Minibinder variants against a DUF4365 domain protein

The target is a DUF4365 domain-containing protein from Cyanobacteriota.

Target sequence: MTSRYYDLPEVTILCEDIDQERFIREYLICRGFNKRKIKDFGNPKGQTIKNNNALIVRYYPKLINSYRSRNYRNIAVVVMIDADNDTLSHRMRSLHIALDETAGKLNQDPRKSGDKVAIFVPARNIETWFRYINSYPSSHHCDEMTDYKDKTMSPEERIELAERSARILAREICPQGVDAIALPSLRYACRELQRLWL

Starting binder sequence: MDFTADEVELLGFLVSFYRVFTGADDDDTQEVSEEEFQAFLSLLDPDERRLFLRFQALAAGGSRSVRDILDVFSRAYEEVRRR

In silico complex, binder last:
């Protein structure tokens, strides 16, 4: 039996900053994705990734349309955009409208069932996920309205926290099943992740 | 031929999109076909297309190679950062 039966797709990551990128990258590596085939969208290697949510919304439909035209290459897309002062559903709707204005305005998801396109909306931001994950299994609830970002943390410390959180999620939390996750935005993201194995 | 900090920021996204669209590895020196290049350009807004073409012509010598475009972008990024 060959490993080619389970060849995982090449993944393009579209996200707002290095913390998000390193979390997604490390999570995918823990799940067996080829680290050499995980690409970040937005900045070439050697730069600090820093995008606002408007740029994510602007490039999302372009990336999905490119994905659809080239799907024969076994590719996937992961998009992350913090909710900030919005809701998960409002961020999702913004992306839906960007991809297909008519469907999005009707609150319909214009992604096709076979699209290997996962969308993550940390609420309020990814630091909420880090806090929940790193207190697991004693985690009860993190407040999705609170900003847990520690502005005094060095870039190196933030990357280490992101990567550690990804490893814990992949190795300790996900094996318990999606319903074991109490944090709503993270539970939603874990359901979205299932698209990558389509 | 100078590119502003805002232009280099947008070029970063455009060069990344070009790499993703073509599927090329960073070291791939093979020229992207004219047909594939035009397909890429058709996905861009007019301002994005003008900036990418200006960059490709002036900085990358008209190359369609992903490696060449990434190399010259890295130099442009470092130049702007030093300002």
């Amino acid at each position: 039996m060959t490993s080619r039966y389970y060849d995982l797709p090449e993944v393009t990551i579209l996200c707002e900053d290095i913390d998000q990128e390193r979390f997604i990258r490390e999570y995918l590596i823990c799940r067996g994705f080829n680290k050499r085939k995980i690409k970040d969208f937005g900045n070439p290697k050697g730069q600090t990734i820093k995008n606002n949510n408007a740029l994510i919304v602007r490039y999302y439909p372009k990336l999905i349309n490119s994905y659809r035209s080239r799907n024969y290459r076994n590719i996937a897309v992961v998009v992350m955009i913090d909710a900030d002062n919005d809701t998960l559903s409002h961020r999702m709707r913004s992306l839906h409208i960007a991809l297909d204005e008519t469907a999005g305005k009707l609150n319909q998801d214009p992604r096709k069932s076979g699209d290997k396109v996962a969308i993550f909306v940390p609420a309020r931001n990814i630091e909420t996920w880090f806090r929940y994950i790193n207190s697991y299994p004693s985690s009860h609830h993190c407040d999705e309205m609170t900003d847990y970002k520690d502005k005094t943390m060095s870039p190196e410390e933030r990357i280490e926290l992101a990567e550690r959180s990804a490893r814990i999620l992949a190795r300790e939390i996900c094996p318990q099943g999606v319903d074991a996750i109490a944090l709503p935005s993270l539970r939603y993201a874990c359901r979205e992740l299932q698209r990558l194995w389509l | 031929m100078d590119f502003t900090a805002d232009e280099v920021e947008l070029l970063g996204f455009l060069v990344s999109f070009y790499r993703v669209f073509t599927g090329a590895d960073d070291d791939d020196t093979q020229e992207v076909s004219e047909e594939e290049f035009q397909a890429f350009l058709s996905l861009l807004d007019p301002d994005e297309r003008r900036l990418f073409l200006r960059f490709q012509a002036l900085a990358a010598g008209g190359s369609r190679s992903v490696r060449d475009i990434l190399d010259v972008f890295s130099r442009a990024y470092e130049e702007v950062r030093r300002r």

Every structure and binding effect described here is a computational prediction, not a measurement.

1. Our model suggests that S16M with G23Y has little effect on recognition of the target, so the starting sequence remains the working design. M16 keeps serine's contact with target F41 and trades G42 for P44. Y23, in a binder loop, lies against target R70, R73 and I75, but binder R19 loses its hydrogen bond to the target's D40 backbone. The gains and losses may simply cancel.

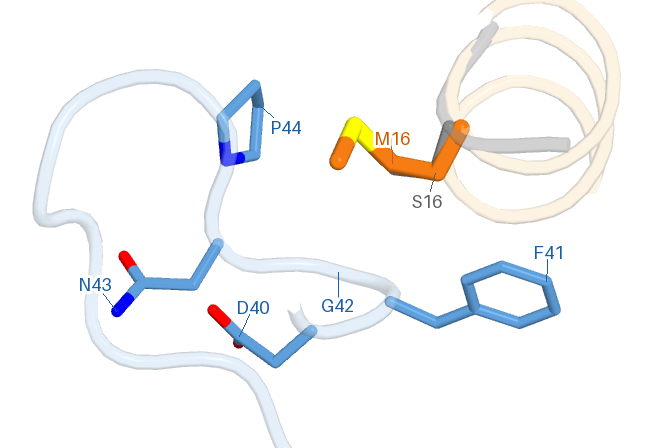
S16M, with the old side chain in gray, the new one in orange and target residues D40 to P44 in blue. Only one of the repeated predictions is pictured each time, with dashes for its possible hydrogen bonds; the discussion ignores those that don't recur across predictions.

2. With E48Q and F73I, the binder likely ranks below the working design. E48, on helix 3, forms salt bridges with target R58 and K62 and a hydrogen bond with Y59, while F73 rests on target P44. The variant cannot be placed reliably, so its contacts are unknown. Neutral glutamine cannot form salt bridges, though either mutation could be responsible.

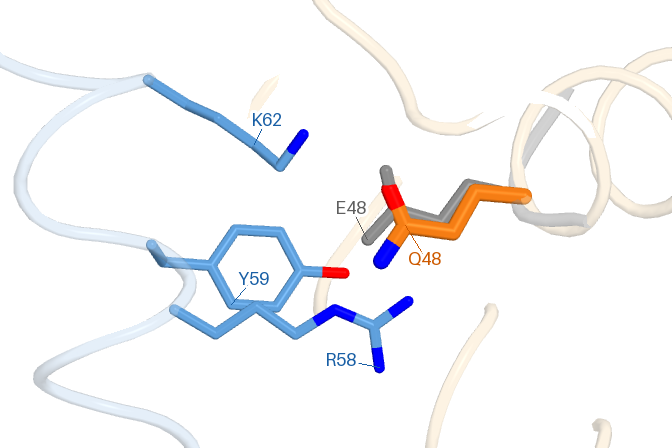
E48Q near target R58, Y59 and K62, with the variant laid onto the earlier design's pose.

3. In silico, the S16L and A24W variant's affinity declines relative to the working design. S16 sits against target F41 and G42, and the A24 backbone hydrogen-bonds to target K39. Both replacements add bulk, but no dependable model of the complex emerges to show which one causes trouble.

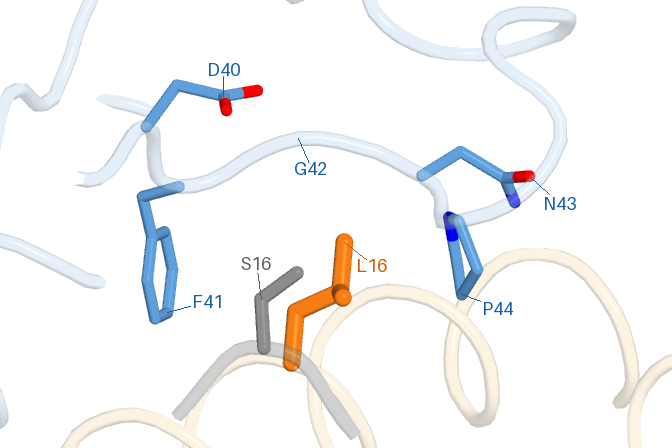
S16L beside target residues D40 to P44.

4. L10I with F73Y likely favors complex formation by a wide margin, and this variant becomes the working design. On helix 4, Y73 keeps the ring contact with target P44, reaches K45 and hydrogen-bonds to Q47. On helix 1, I10 only grazes target Y59, where leucine sat firmly. The added hydroxyl is the tempting explanation, but the mutations come together and several other helix 1 contacts shift too.

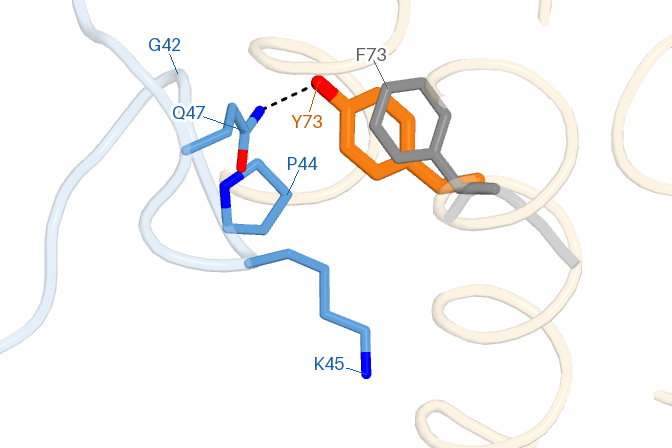
F73Y with target G42, P44, K45 and Q47.

5. The predicted affinity conferred by S16E trails far behind that of the working design. Here S16 touches target F41 and hydrogen-bonds to the G42 backbone, whereas the variant has no trustworthy placement. Since methionine is tolerated in trial 1, length alone seems an unlikely cause. Burying a negative charge beside target F41 and near D40 is more plausible.

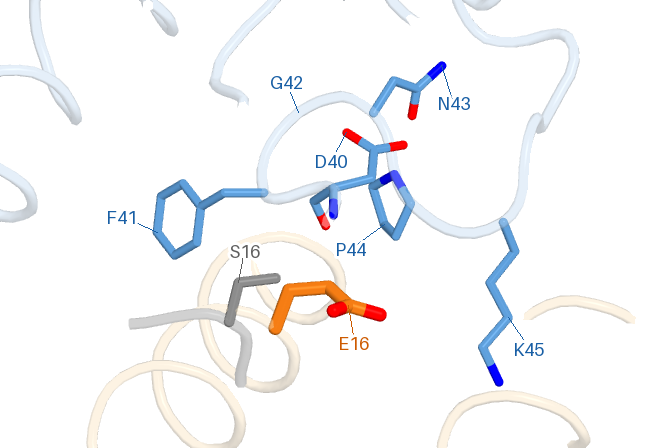
S16E beside target residues D40 to K45.

6. Relative to the working design, G12S with Y73F makes the modelled interaction much weaker. F73 still meets target P44 but gives up the K45 contact and the Q47 hydrogen bond. S12, like the glycine before it, hardly reaches the target. This fits a useful role for the tyrosine hydroxyl in this background, although G12S may share the blame.

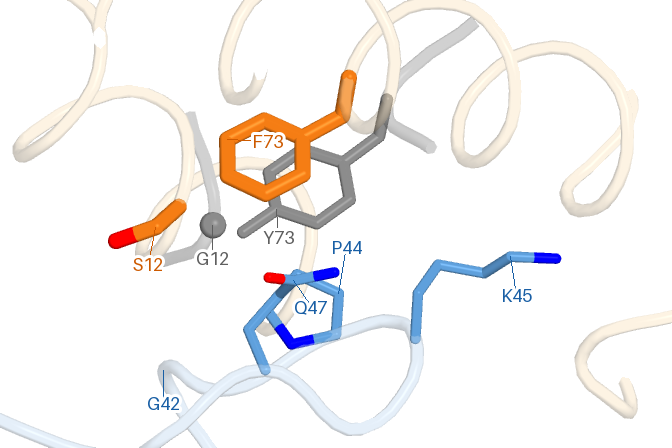
Y73F and G12S with target G42, P44, K45 and Q47.

7. Our model suggests that S16T with L44I leaves recognition about the same, and neither mutation is kept. Threonine preserves both the contact with target F41 and the bond to the G42 backbone, as one might expect of another small hydroxyl side chain. Binder position 44 stays peripheral, brushing target Y59 instead of K62.

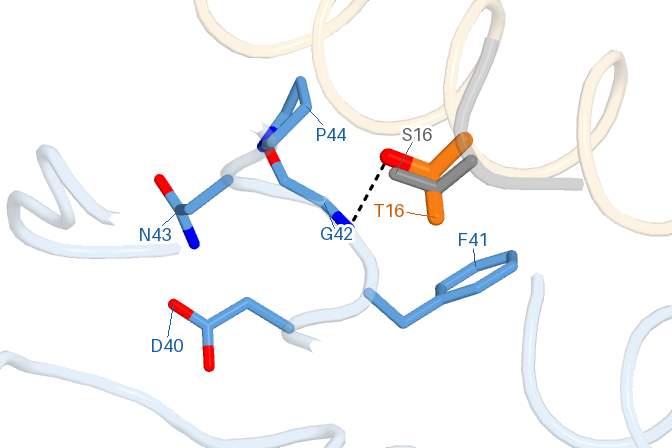
S16T beside target residues D40 to P44.

8. With R19Y and Y73R, the binder likely ranks far below the working design. Y19 lies against target K39, P44 and K45 but lacks arginine's hydrogen bond to the D40 backbone. R73 loses the tyrosine's hold on target P44, K45 and Q47, only skimming Q47 and I49. A positive charge may also be unwelcome near target K45.

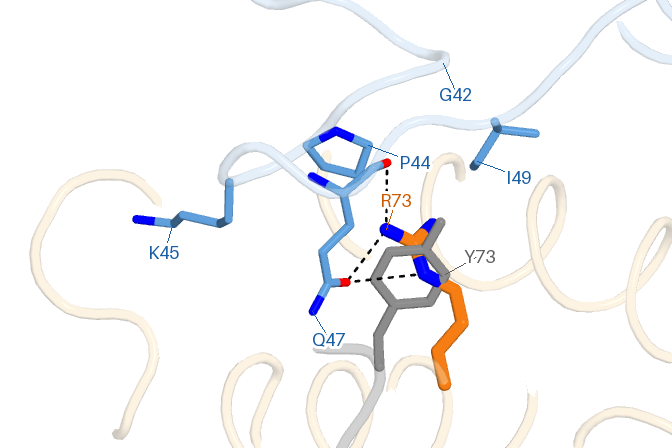
Y73R with target P44, K45, Q47 and I49.

9. In silico, the F13P and F17L variant's affinity falls below that of the working design. F13 spans target L14, F41, G42, N51, L55 and Y59, of which proline retains only F41, G42 and Y59. L17 keeps target F41 and K62 and swaps S66 for L63. Proline is the likelier culprit, since it removes a broad hydrophobic surface and tends to disrupt helices.

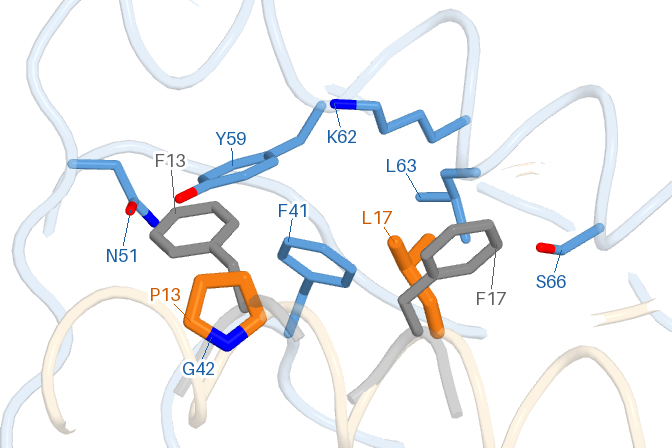
F13P and F17L with target F41, G42, N51, Y59, K62, L63 and S66.

10. L70D with Y73H likely disfavors complex formation, and strongly so. L70 and Y73 both cover target P44 and K45, while D70 and H73 scarcely touch P44, and the hydrogen bond to target Q47 disappears. The proline ring probably wants nonpolar company that these more polar residues fail to supply.

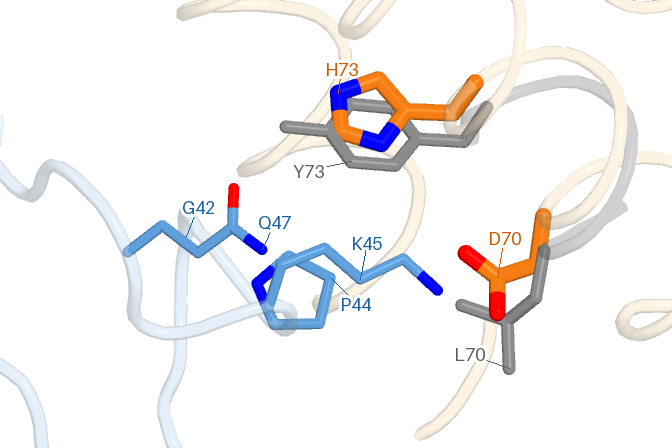
Y73H and L70D with target G42, P44, K45 and Q47.

11. The computed affinity conferred by F21Q exceeds that of the working design, so the mutation is carried forward. F21 bonds to target S66 and R70 only through its backbone, whereas Q21 offers S66 a side-chain hydrogen bond. An amide seems to suit this polar patch better than a phenyl ring, even though binder E36 loses its salt bridge to target R70.

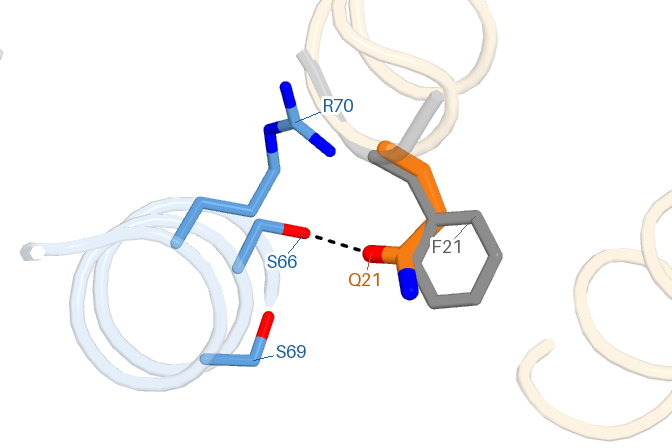
F21Q with target S66, S69 and R70.

12. Relative to the working design, E48D with Y77E makes the predicted interaction much weaker. D48 keeps the salt bridge to target R58 and the hydrogen bond to Y59, but loses the K62 bridge and the packing against R58 and Y59, presumably because it is a methylene shorter. E77 also gives up the tyrosine's contact with target Q47, so the cost may be shared.

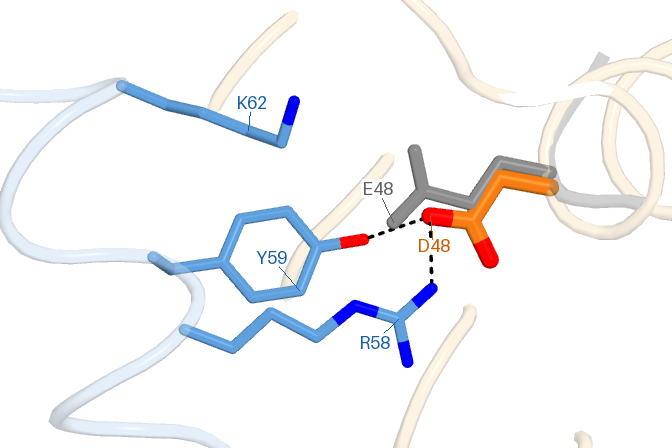
E48D with target R58, Y59 and K62.

13. Our model suggests that F13W with D26F greatly hinders recognition of the target. W13 retains the phenylalanine's partners and adds target L14, though binder L14 slips off target Y59. In the binder loop, F26 replaces a salt bridge to target K39 with packing against K37 and K39 and a backbone hydrogen bond to target E10. Crowding or the lost charge pair could matter, but the contacts do not clearly explain so large a drop.

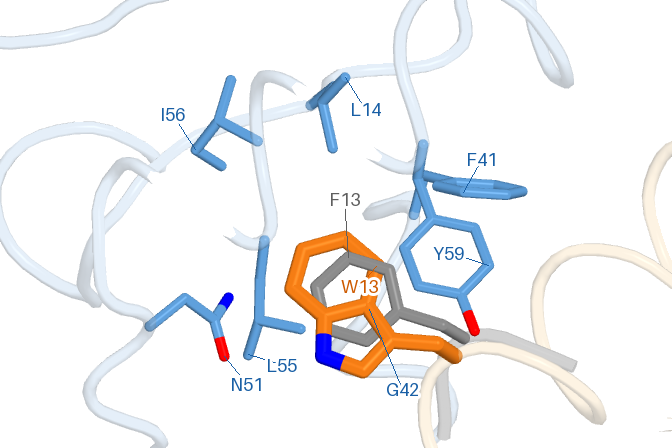
F13W with target L14, F41, G42, N51, L55, I56 and Y59.

14. With F17Y and S74E, the binder likely ranks alongside the working design, which stays unchanged. Y17 meets target F41 and K62 just as phenylalanine does, with no new bond from its hydroxyl. E74 adds a salt bridge to the existing contact with target K45, perhaps offset by the cost of taking both charges out of water.

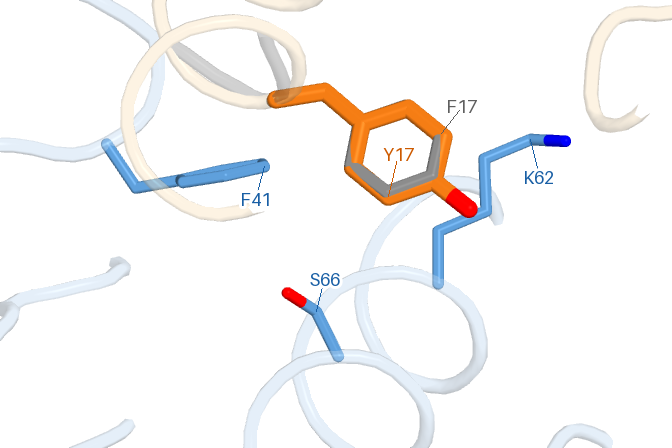
F17Y with target F41, K62 and S66.

15. In silico, the F17L and A39E variant's affinity improves over the working design, and both mutations are kept. Leucine maintains the contacts with target F41 and K62, so a ring appears unnecessary there. On helix 2, where alanine has no stable partner, E39 forms a salt bridge with target R70. That restores a charge partner R70 lost in trial 11 and may drive the gain, though neither mutation is tested alone.

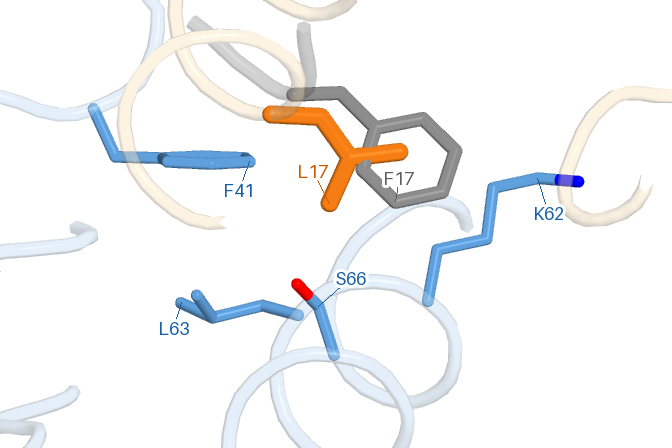
F17L with target F41, K62, L63 and S66.

16. Y73M likely leaves complex formation about unaffected, so tyrosine stays. M73 only brushes target P44 and loses both the K45 contact and the Q47 hydrogen bond. Binder Y77 shifts from target Q47 to N43 and G46, which may compensate. Evidently the tyrosine's hydrogen bond is not essential in this background.

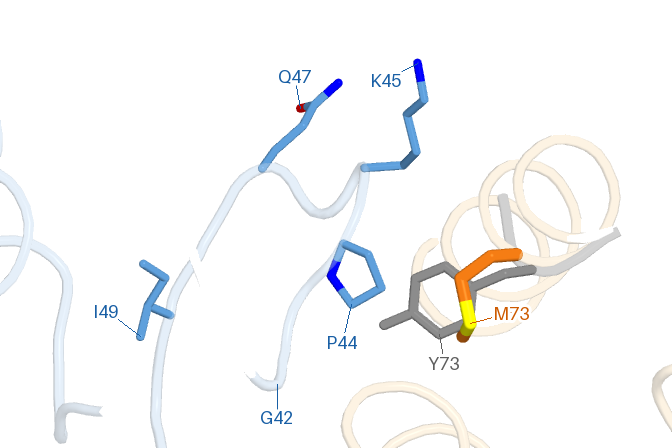
Y73M with target P44, K45, Q47 and I49.

The best design overall comes from trial 15 and carries L10I, F17L, F21Q, A39E and F73Y. It is predicted to bind far better than the start, with a confidently modelled interface.

Final binder sequence: MDFTADEVEILGFLVSLYRVQTGADDDDTQEVSEEEFQEFLSLLDPDERRLFLRFQALAAGGSRSVRDILDVYSRAYEEVRRR

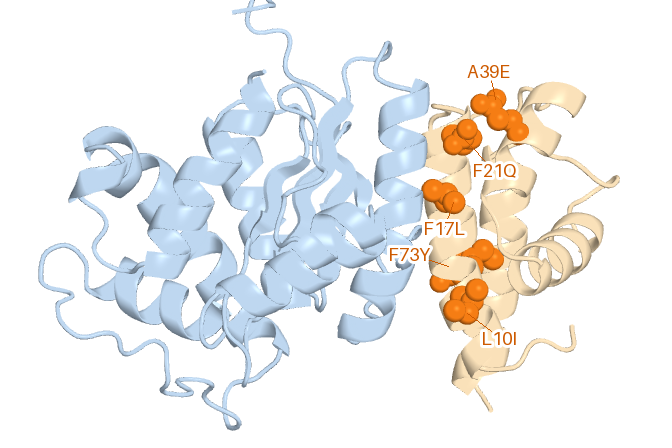
The final complex, with the target in pale blue, the binder in pale orange and side chains that differ from the start as orange spheres.

The predictions favor a hydrophobic face on helix 1, with F13, L17 and V20 gathered around target F41 and F13 also reaching target L55 and Y59. Binder position 17 accepts leucine, phenylalanine or tyrosine, while variants with proline or tryptophan at 13 fare worse. Serine or threonine at 16 can bond to the target backbone, and methionine is tolerated. Glutamate there is strongly disfavored, and leucine is suspect.

Toward the target's basic helical surface, the predictions favor polar side chains with enough reach: E48 for target R58, Y59 and K62, Q21 for target S66, and E39 for target R70. Variants that shorten or neutralize E48 lose ground.

At the target loop from P44 to Q47, they favor L70, Y73 and Y77 on helix 4. Methionine can stand in at 73 in the final background, but variants with isoleucine, arginine or histidine there, a return to phenylalanine, or an acid at 70 or 77 all rank lower. Apart from S16E, each of these warnings comes from paired mutations, so the blame on any single residue remains an inference.